# A nanobody against a Bacillales ABM domain

The surface covered by the nanobody ran from a group of helices across several strands to a neighboring loop, mixing aromatic and aliphatic side chains with polar and charged ones. It belonged to an ABM domain-containing protein from Bacillales.

Target sequence: MFVKVYQYHIQKNKVDEYLAIQEKASEIYGRHLDFHTMYLNSKDDATKWIEISRYKDENEYQKSMDMINQQEEIQELFKAFQSLLVTDKSEISEEDFIEKKEKYTF

Starting nanobody (VHH): EVQLVESGGGLVQAGGSLRLFCAASGFTVSTSNIAWLRQAPGKRREWVALIFVSGKTSYADSVKDRFTISRDNAKNTVSLQMNSLKPEDTAIYFCARVRGFYFSLWGQGTQVTVSS

This is the structural model for those sequences.
């Protein structure tokens, strides 16, 4: 599995708007690829979020993103997302991973 | 190998103009959303211009009507024409490939300094 991890800070009073934006983005992405995403809010910093997205393989991700990038809906969601970031913590960190193993009992 | 390389930065007087270039290799700019961002000292990195795959463009309010983003598919480049430059435009300018909401694949940045 190809995995992308993002870290960013969302204004505390904008969580409902943030989740609504992510729901709309998931609908656009779901037209073109299979994925699994978790949205994690830090217990110690209410503004801090981790987003973990898993894709079947990187080549299919890149091809599907070429199609997703053609959707004009992404431009408005992009602007809306940027407006929700904490002003002095607006950088988004990104790191790519290869999932080697997954195990769970439920 | 997939990369973006910025060029064209420098020192310019207020009211002047400068053109930045972003050269892509390992992918085609015509199939990607490409943004220009900037980071002033002690400030967050902010987007300033975006060109969509469709050719439509969007600008941050602070640069609207002064900056123009354009794409040259034959040269596989994106450029940023910056007119009526102000000291507040002093920053490191980056180009980045946009994937959804996020900036993937970064260039190294090019310094623009606007003197009064």
């Amino acid at each position: 599995m190809f995995v992308k991890v993002y870290q960013y800070h969302i204004q505390k009073n904008k969580v409902d708007e943030y989740l609504a934006i992510q729901e709309k983005a998931s609908e656009i992405y779901g037209r073109h690829l299979d994925f699994h995403t978790m949205y994690l809010n830090s217990k110690d910093d209410a503004t801090k979020w981790i987003e973990i997205s898993r894709y079947k393989d990187e080549n299919e991700y890149q091809k599907s993103m070429d199609m997703i990038n053609q959707q004009e809906e992404i431009q408005e969601l992009f602007k809306a997302f940027q407006s929700l970031l904490v002003t002095d913590k607006s950088e988004i960190s990104e790191e790519d991973f290869i999932e080697k193993k997954e195990k769970y009992t439920f | 190998e997939v990369q973006l390389v910025e060029s064209g930065g420098g020192l310019v007087q207020a009211g002047g103009s400068l053109r930045l270039f972003c050269a892509a290799s390992g992918f085609t700019v015509s199939t990607s959303n490409i943004a220009w961002l900037r980071q002033a000292p002690g400030k967050r990195r902010e987007w300033v211009a975006l060109i969509f795959v469709s050719g439509k463009t969007s600008y941050a309010d602070s640069v609207k009507d002064r900056f123009t983003i354009s794409r040259d598919n034959a040269k596989n480049t994106v450029s940023l024409q910056m007119n009526s430059l102000k000291p507040e435009d002093t920053a490191i300018y980056f180009c980045a490939r946009v994937r959804g909401f996020y900036f993937s694949l970064w260039g190294q940045g090019t310094q623009v300094t606007v003197s009064s």

Residues are numbered sequentially along each chain, without an antibody numbering scheme. All structures and effects described here were computed, and none was confirmed by experiment.

At the start, the binder's CDR3 reached both helices and strands, while CDR2 lay along the helices. Framework Arg45 paired with target Glu91 in the loop. Each variant was made from the running best and compared with it, and every swap was in the binder.

## The helical face and its polar rim

The first variant, Lys56→Arg/Arg99→Leu, was computed to be neutral. In CDR3, Arg99 had hydrogen-bonded to target Gln62, lain against Met65 and formed a salt bridge with Asp66. The nanobody now adopted another pose, with Leu99 against target Tyr6, Phe78, Ile92 and Glu94, while CDR2 position 56 went from grazing target Glu72 to grazing Gln62. New nonpolar contacts may have offset the lost polar ones, but the starting design remained the running best.

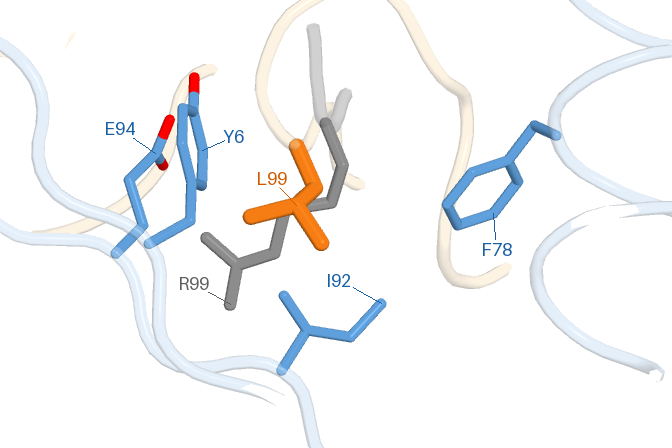
Arg99→Leu near target Tyr6, Phe78, Ile92 and Glu94, with the old binder laid onto the new pose, the old side chain gray, the new one orange and target residues blue. Each close-up shows one of several predicted models, with close polar atoms joined by dashes; a bond that most other predictions lack is treated as absent in the text.

Phe52→Ser/Ser54→Phe, both in CDR2, was computed to be unfavorable. Phe52 had rested against target Gln75, whereas Ser54 had no consistent partner. The variant could not be placed reliably, so it is only an inference that a ring at 54 failed to replace the one at 52.

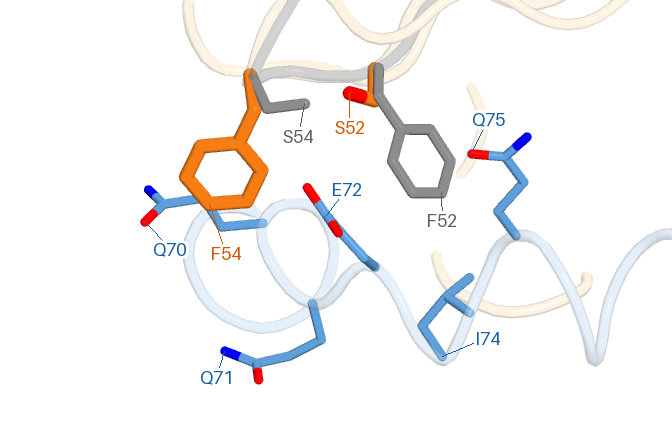
Phe52→Ser/Ser54→Phe laid onto the earlier pose, beside target Gln70, Gln71, Glu72, Ile74 and Gln75.

For Phe52→Met/Tyr102→Phe, the computed effect was neutral. Tyr102 in CDR3 had sat among target Tyr6, Tyr8, Phe81 and Ile92, hydrogen-bonding to Gln22 and Glu51. Both replacements kept hydrophobic bulk, which may have sufficed, though the pose was too uncertain to tell.

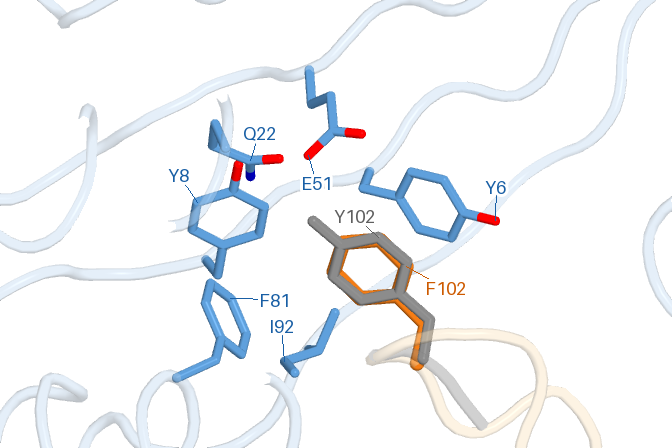
Tyr102→Phe among target Tyr6, Tyr8, Gln22, Glu51, Phe81 and Ile92.

Ser104→His, late in CDR3, made no appreciable computed difference. The serine had only brushed target Glu94 and so had little to lose. No dependable pose emerged for the histidine variant, and it was set aside.

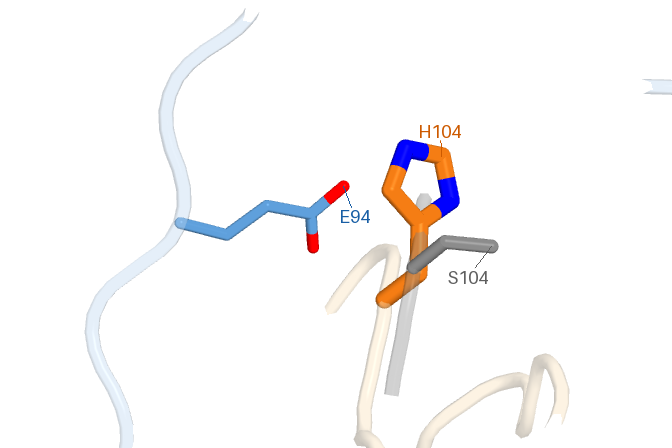
Ser104→His beside target Glu94.

Ser58→Asp/Phe101→Leu was computed to be strongly favorable and became the running best. In CDR2, Ser58 had made only glancing contact with target Gln75 and Lys79. Asp58 formed a salt bridge with that lysine, and binder Leu50 also settled against it. In CDR3, Phe101 had occupied a hydrophobic patch of target Ile21, Ala25, Leu77, Phe78 and Phe81. The smaller leucine gave up Ile21 and Phe78 but gained a backbone hydrogen bond to target Gln82. The charge pair, an easier fit for CDR3, or both could explain the gain.

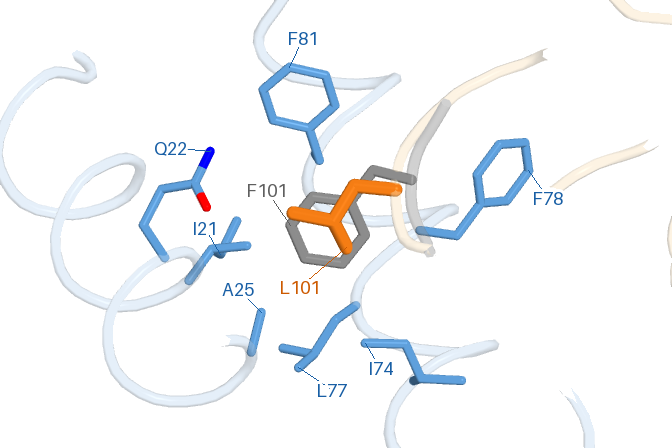
Phe101→Leu among target Ile21, Gln22, Ala25, Ile74, Leu77, Phe78 and Phe81.

## CDR3 between helices and strands

Leu50→Thr/Tyr102→Trp was computed to be strongly unfavorable, and the binder's position became uncertain. Leu50 in CDR2 had covered target Phe78 and Lys79, which the shorter, more polar threonine might not reach. Tryptophan may also have been too bulky for the space beside target Tyr6, Tyr8 and Phe81.

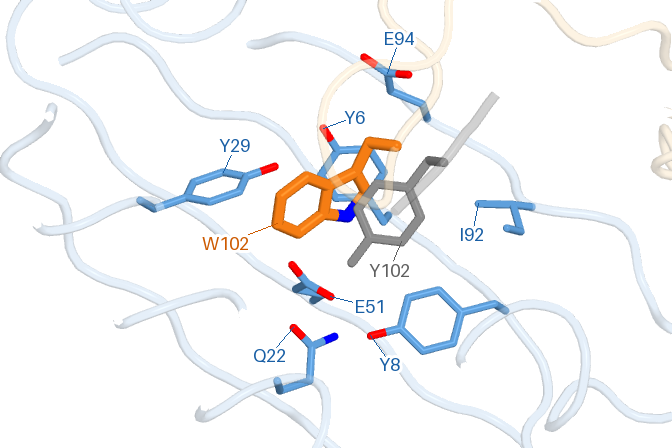
Tyr102→Trp with target Tyr6, Tyr8, Gln22, Tyr29, Glu51, Ile92 and Glu94.

With Asp58→Asn/Gly100→Lys, the computed effect was strongly unfavorable. Asparagine removed the charge that had paired with target Lys79. Lysine added a long cationic side chain in CDR3, where the glycine backbone had hydrogen-bonded to target Asn69. Either could have done the harm, and no trustworthy pose was available to distinguish them.

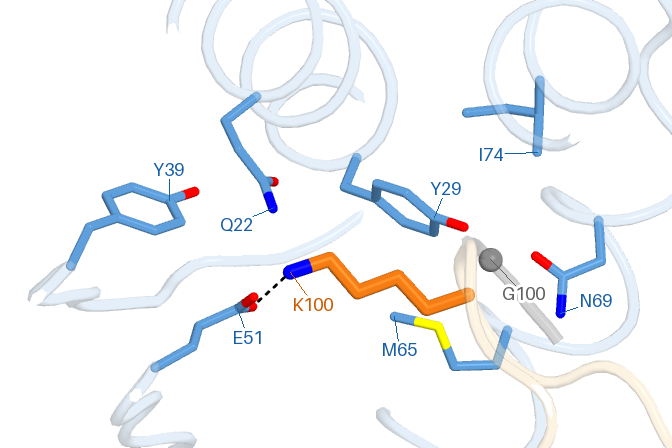
Gly100→Lys near target Gln22, Tyr29, Tyr39, Glu51, Met65, Asn69 and Ile74.

Gly100→Asp/Tyr102→Lys was computed to be neutral. Asp100 exchanged the bond to target Asn69 for hydrogen bonds to Tyr6, Tyr29 and Tyr61. Lys102 lay among target Tyr6, Tyr8, Phe81 and Ile92 and formed a salt bridge with Glu51, its aliphatic stem apparently standing in for the ring. Binder Leu101 traded target Ala25 for Phe78, and Leu50 lost Lys79. Gains and losses seemed to balance, and the running best stayed unchanged.

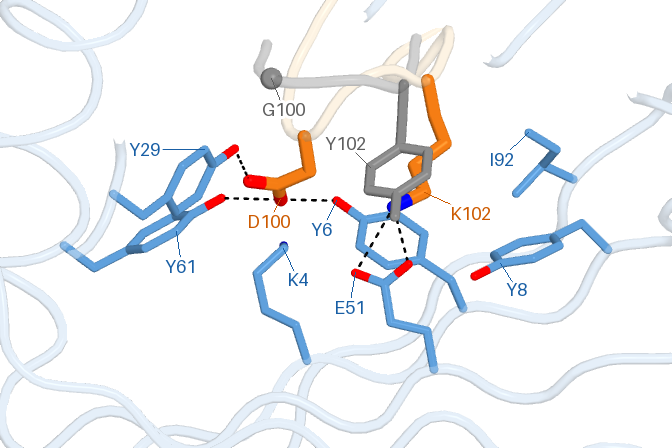
Gly100→Asp/Tyr102→Lys with target Lys4, Tyr6, Tyr8, Tyr29, Glu51, Tyr61 and Ile92.

## The middle and flank of CDR3

The computed effect of Arg99→Asn/Leu101→Thr was strongly unfavorable. Asn99 hydrogen-bonded to target Tyr61 and Asn69, giving up arginine's contacts with Gln62, Met65 and Asp66. Thr101 kept the backbone bond to target Gln82 but moved from Ala25 and Phe81 toward Ile74 and Phe78. Losing the salt bridge could have been costly, as could putting a hydroxyl into a hydrophobic patch.

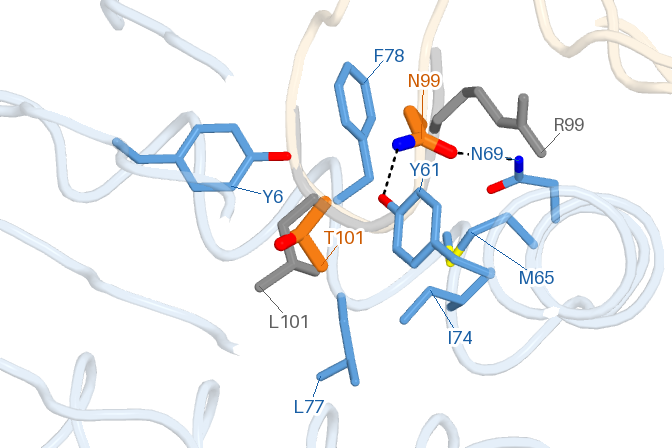
Arg99→Asn/Leu101→Thr near target Tyr6, Tyr61, Met65, Asn69, Ile74, Leu77 and Phe78.

On its own, Leu101→Ile was computed to be unfavorable. Isoleucine retained target Ala25, Leu77 and Phe81 and added Ile74 and Phe78, yet the backbone hydrogen bond to Gln82 disappeared. Branching next to the main chain may have made the fit more awkward. Touching more of the patch was evidently not enough.

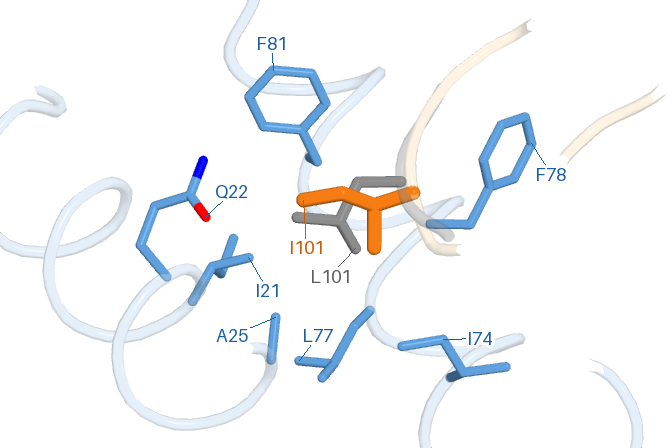
Leu101→Ile among target Ile21, Gln22, Ala25, Ile74, Leu77, Phe78 and Phe81.

Ser104→Leu was computed to be unfavorable. Leucine pressed against target Glu94, which serine had scarcely reached. It plausibly shielded the carboxylate from water without offering a polar partner, something histidine could have supplied.

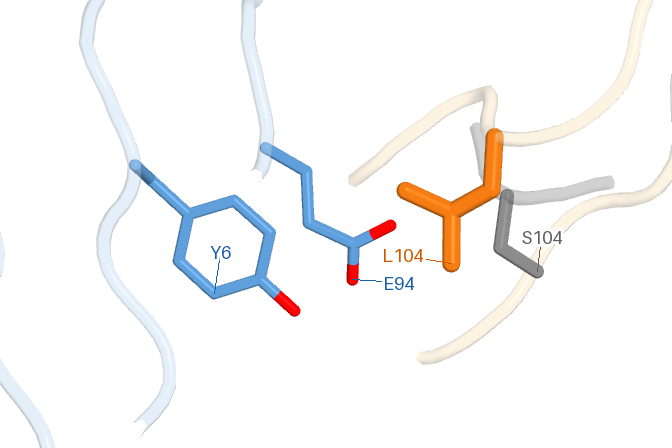
Ser104→Leu beside target Tyr6 and Glu94.

Val53→Ile/Tyr102→Asp had a large unfavorable computed effect and left the pose unresolved. Val53 in CDR2 had touched target Gln70, and isoleucine was a modest enlargement. Aspartate at 102 removed the ring and would have brought a negative charge toward target Glu51. That made it the likelier cause, although the swaps were not separated.

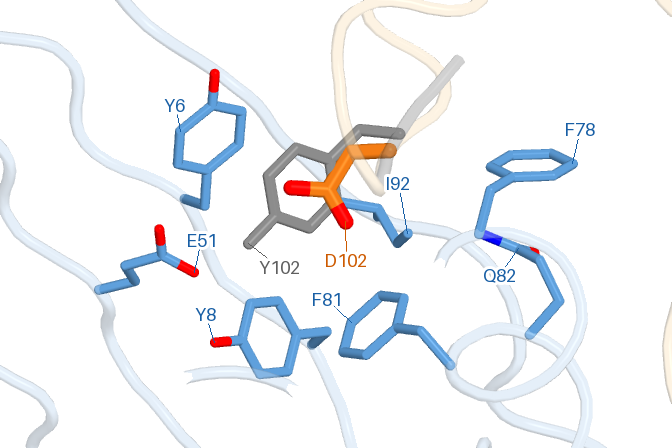
Tyr102→Asp with target Tyr6, Tyr8, Glu51, Phe78, Phe81, Gln82 and Ile92.

## The binder's aromatic side chains

Phe52→Trp was computed to be favorable and was carried forward. Phenylalanine had lain against target Gln75 and Lys79, and the larger indole kept both while extending to Phe78. Binder Leu101 lost touch with target Ala25, but broader coverage of the helix apparently outweighed this. As a lone swap, it tied the gain directly to position 52.

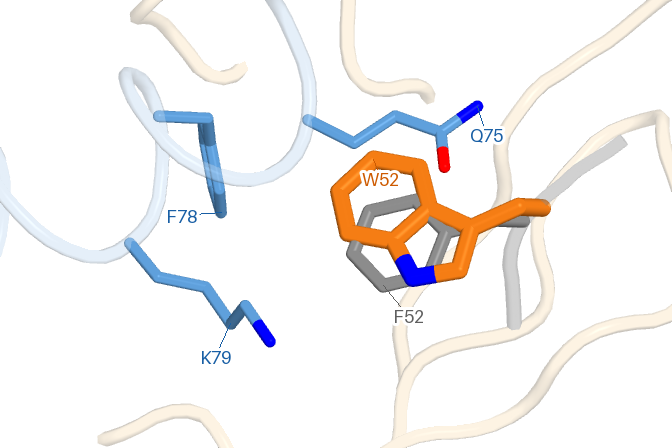
Phe52→Trp against target Gln75, Phe78 and Lys79.

Tested alone, Tyr102→Phe was computed to be neutral. The ring stayed among target Tyr6, Tyr8, Phe81 and Ile92, while the hydrogen bonds to Gln22 and Glu51 went with the hydroxyl. Framework Arg44 gained a salt bridge to target Glu91. The hydroxyl thus seemed dispensable, perhaps because its bonds barely repaid the cost of leaving water. The running best kept tyrosine.

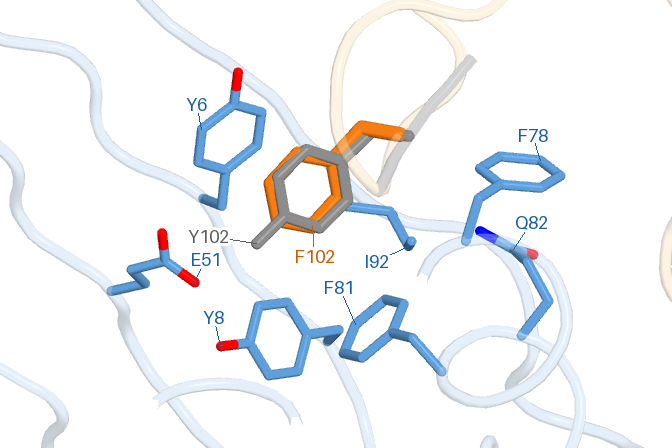
Tyr102→Phe among target Tyr6, Tyr8, Glu51, Phe78, Phe81, Gln82 and Ile92.

Tyr102→Phe/Phe103→Tyr produced no real computed change and was not kept. Phe102 made the same nonpolar contacts, and its CDR3 neighbor Tyr103 held on to target Phe78 while also reaching Gln82. Binder Arg44 shifted from target Asp88 to Thr87, and Leu50 lost Lys79. Position 103 appeared to accept either ring.

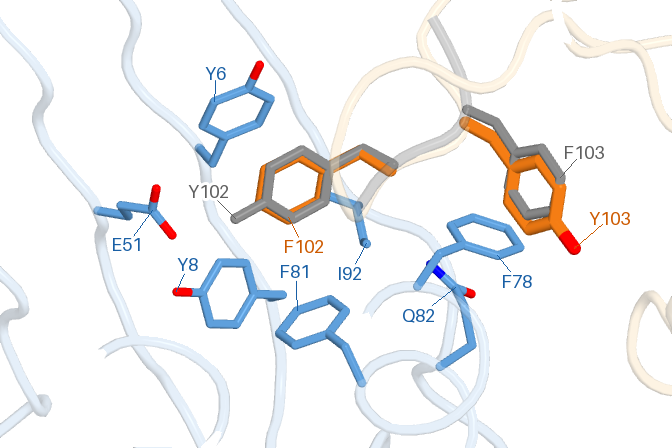
Tyr102→Phe/Phe103→Tyr with target Tyr6, Tyr8, Glu51, Phe78, Phe81, Gln82 and Ile92.

## Around target Phe78

Leu101→Phe/Ser104→Glu was computed to be strongly unfavorable. Phe101 regained its original patch but lost the backbone bond to target Gln82. Glu104 formed a salt bridge with target Lys4, though it also came close to the like-charged Glu94. Contacts weakened elsewhere, including those of binder Arg44 with target Asp88, Leu50 with Lys79, and Arg99 with the Gln62 backbone. Repulsion and a less comfortable CDR3 fit may both have contributed.

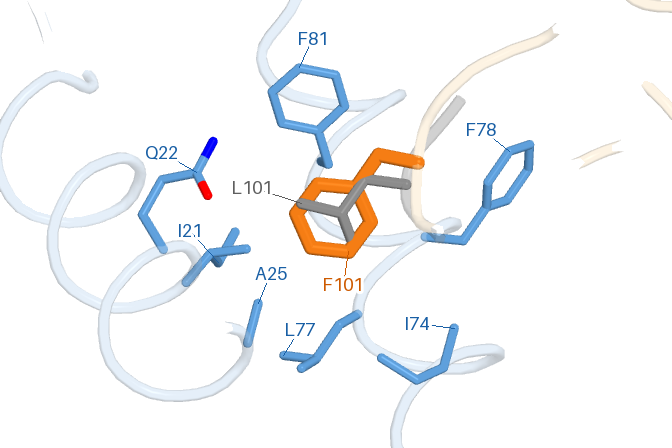
Leu101→Phe among target Ile21, Gln22, Ala25, Ile74, Leu77, Phe78 and Phe81.

For Trp52→Ser/Val98→Glu, the computed effect was strongly unfavorable, with no reliable placement on the target. Trp52 and CDR3's Val98 had both leaned on target Phe78. Serine offered little surface to cover that ring, and glutamate would have set a charge beside it, so either swap could have undermined the contact.

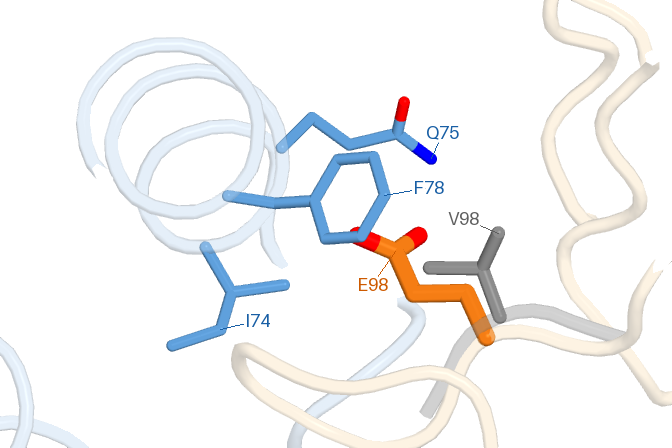
Val98→Glu near target Ile74, Gln75 and Phe78.

Val53→Ile/Val98→Ile was computed to be favorable and became the running best. Ile53 reached target Asn69 as well as Gln70, Ile98 stayed against Phe78, and binder Leu101 picked up target Ile74. Each swap added one carbon and kept the branching, probably tightening the fit, though their shares were unknown. The result also strengthened the suspicion that Asp102 had caused the earlier loss alongside Ile53.

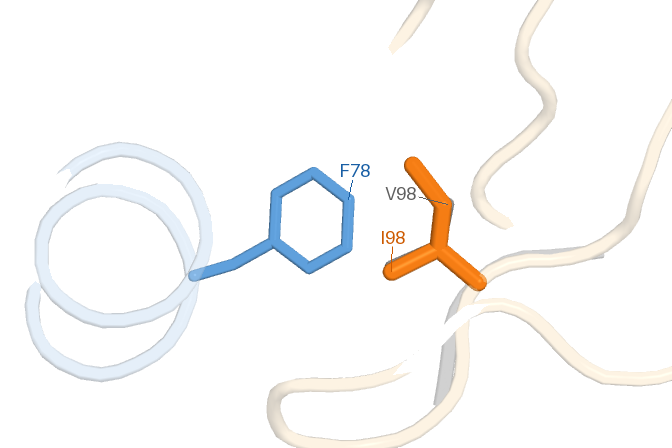
Val98→Ile against target Phe78.

## The interface as a whole

The best design overall carried Phe52→Trp/Val53→Ile/Ser58→Asp/Val98→Ile/Phe101→Leu. It was computed to be far more favorable than the start, and its interface was predicted with confidence.

Final nanobody: EVQLVESGGGLVQAGGSLRLFCAASGFTVSTSNIAWLRQAPGKRREWVALIWISGKTDYADSVKDRFTISRDNAKNTVSLQMNSLKPEDTAIYFCARIRGLYFSLWGQGTQVTVSS

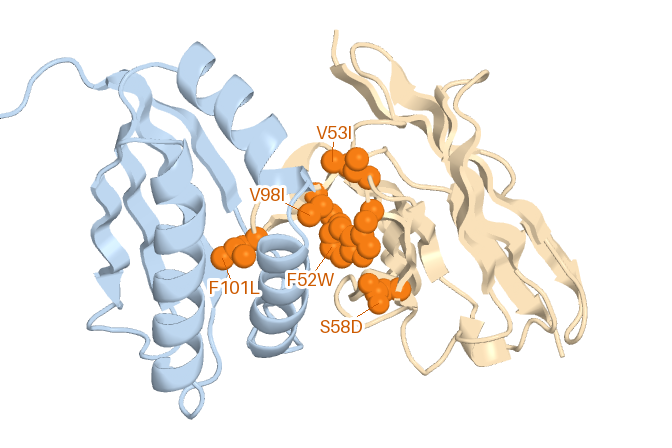
The final complex, with the target pale blue, the binder pale orange and the side chains that differ from the start as orange spheres.

The predictions favored hydrophobic coverage of target Phe78 by binder Leu50, Trp52, Ile98 and an aromatic residue at 103, with Ile53 against target Asn69 and Gln70. At binder position 101, leucine was preferred to isoleucine, meeting target Leu77 and Phe81 while its backbone bonded to Gln82. Position 102 suited tyrosine or phenylalanine among the target's aromatic residues, and lysine was tolerated together with Asp100.

Around this core, the favored design matched charges: binder Asp58 with target Lys79, Arg99 with Asp66, Lys56 with Glu72, and Arg45 with Glu91. It also kept Gly100 bonded to target Asn69 and a small polar serine at 104.

The predictions argued directly against isoleucine at 101 and leucine at 104. Less certainly, since the evidence came from paired swaps, they discouraged small polar side chains at 50, 52, 99 and 101, loss of the charge at 58, lysine at 100, and phenylalanine at 101 or tryptophan at 102. They likewise weighed against acids at 98, 102 and 104, where the nearby target offered the nonpolar Phe78 or its own carboxylates, Glu51 and Glu94.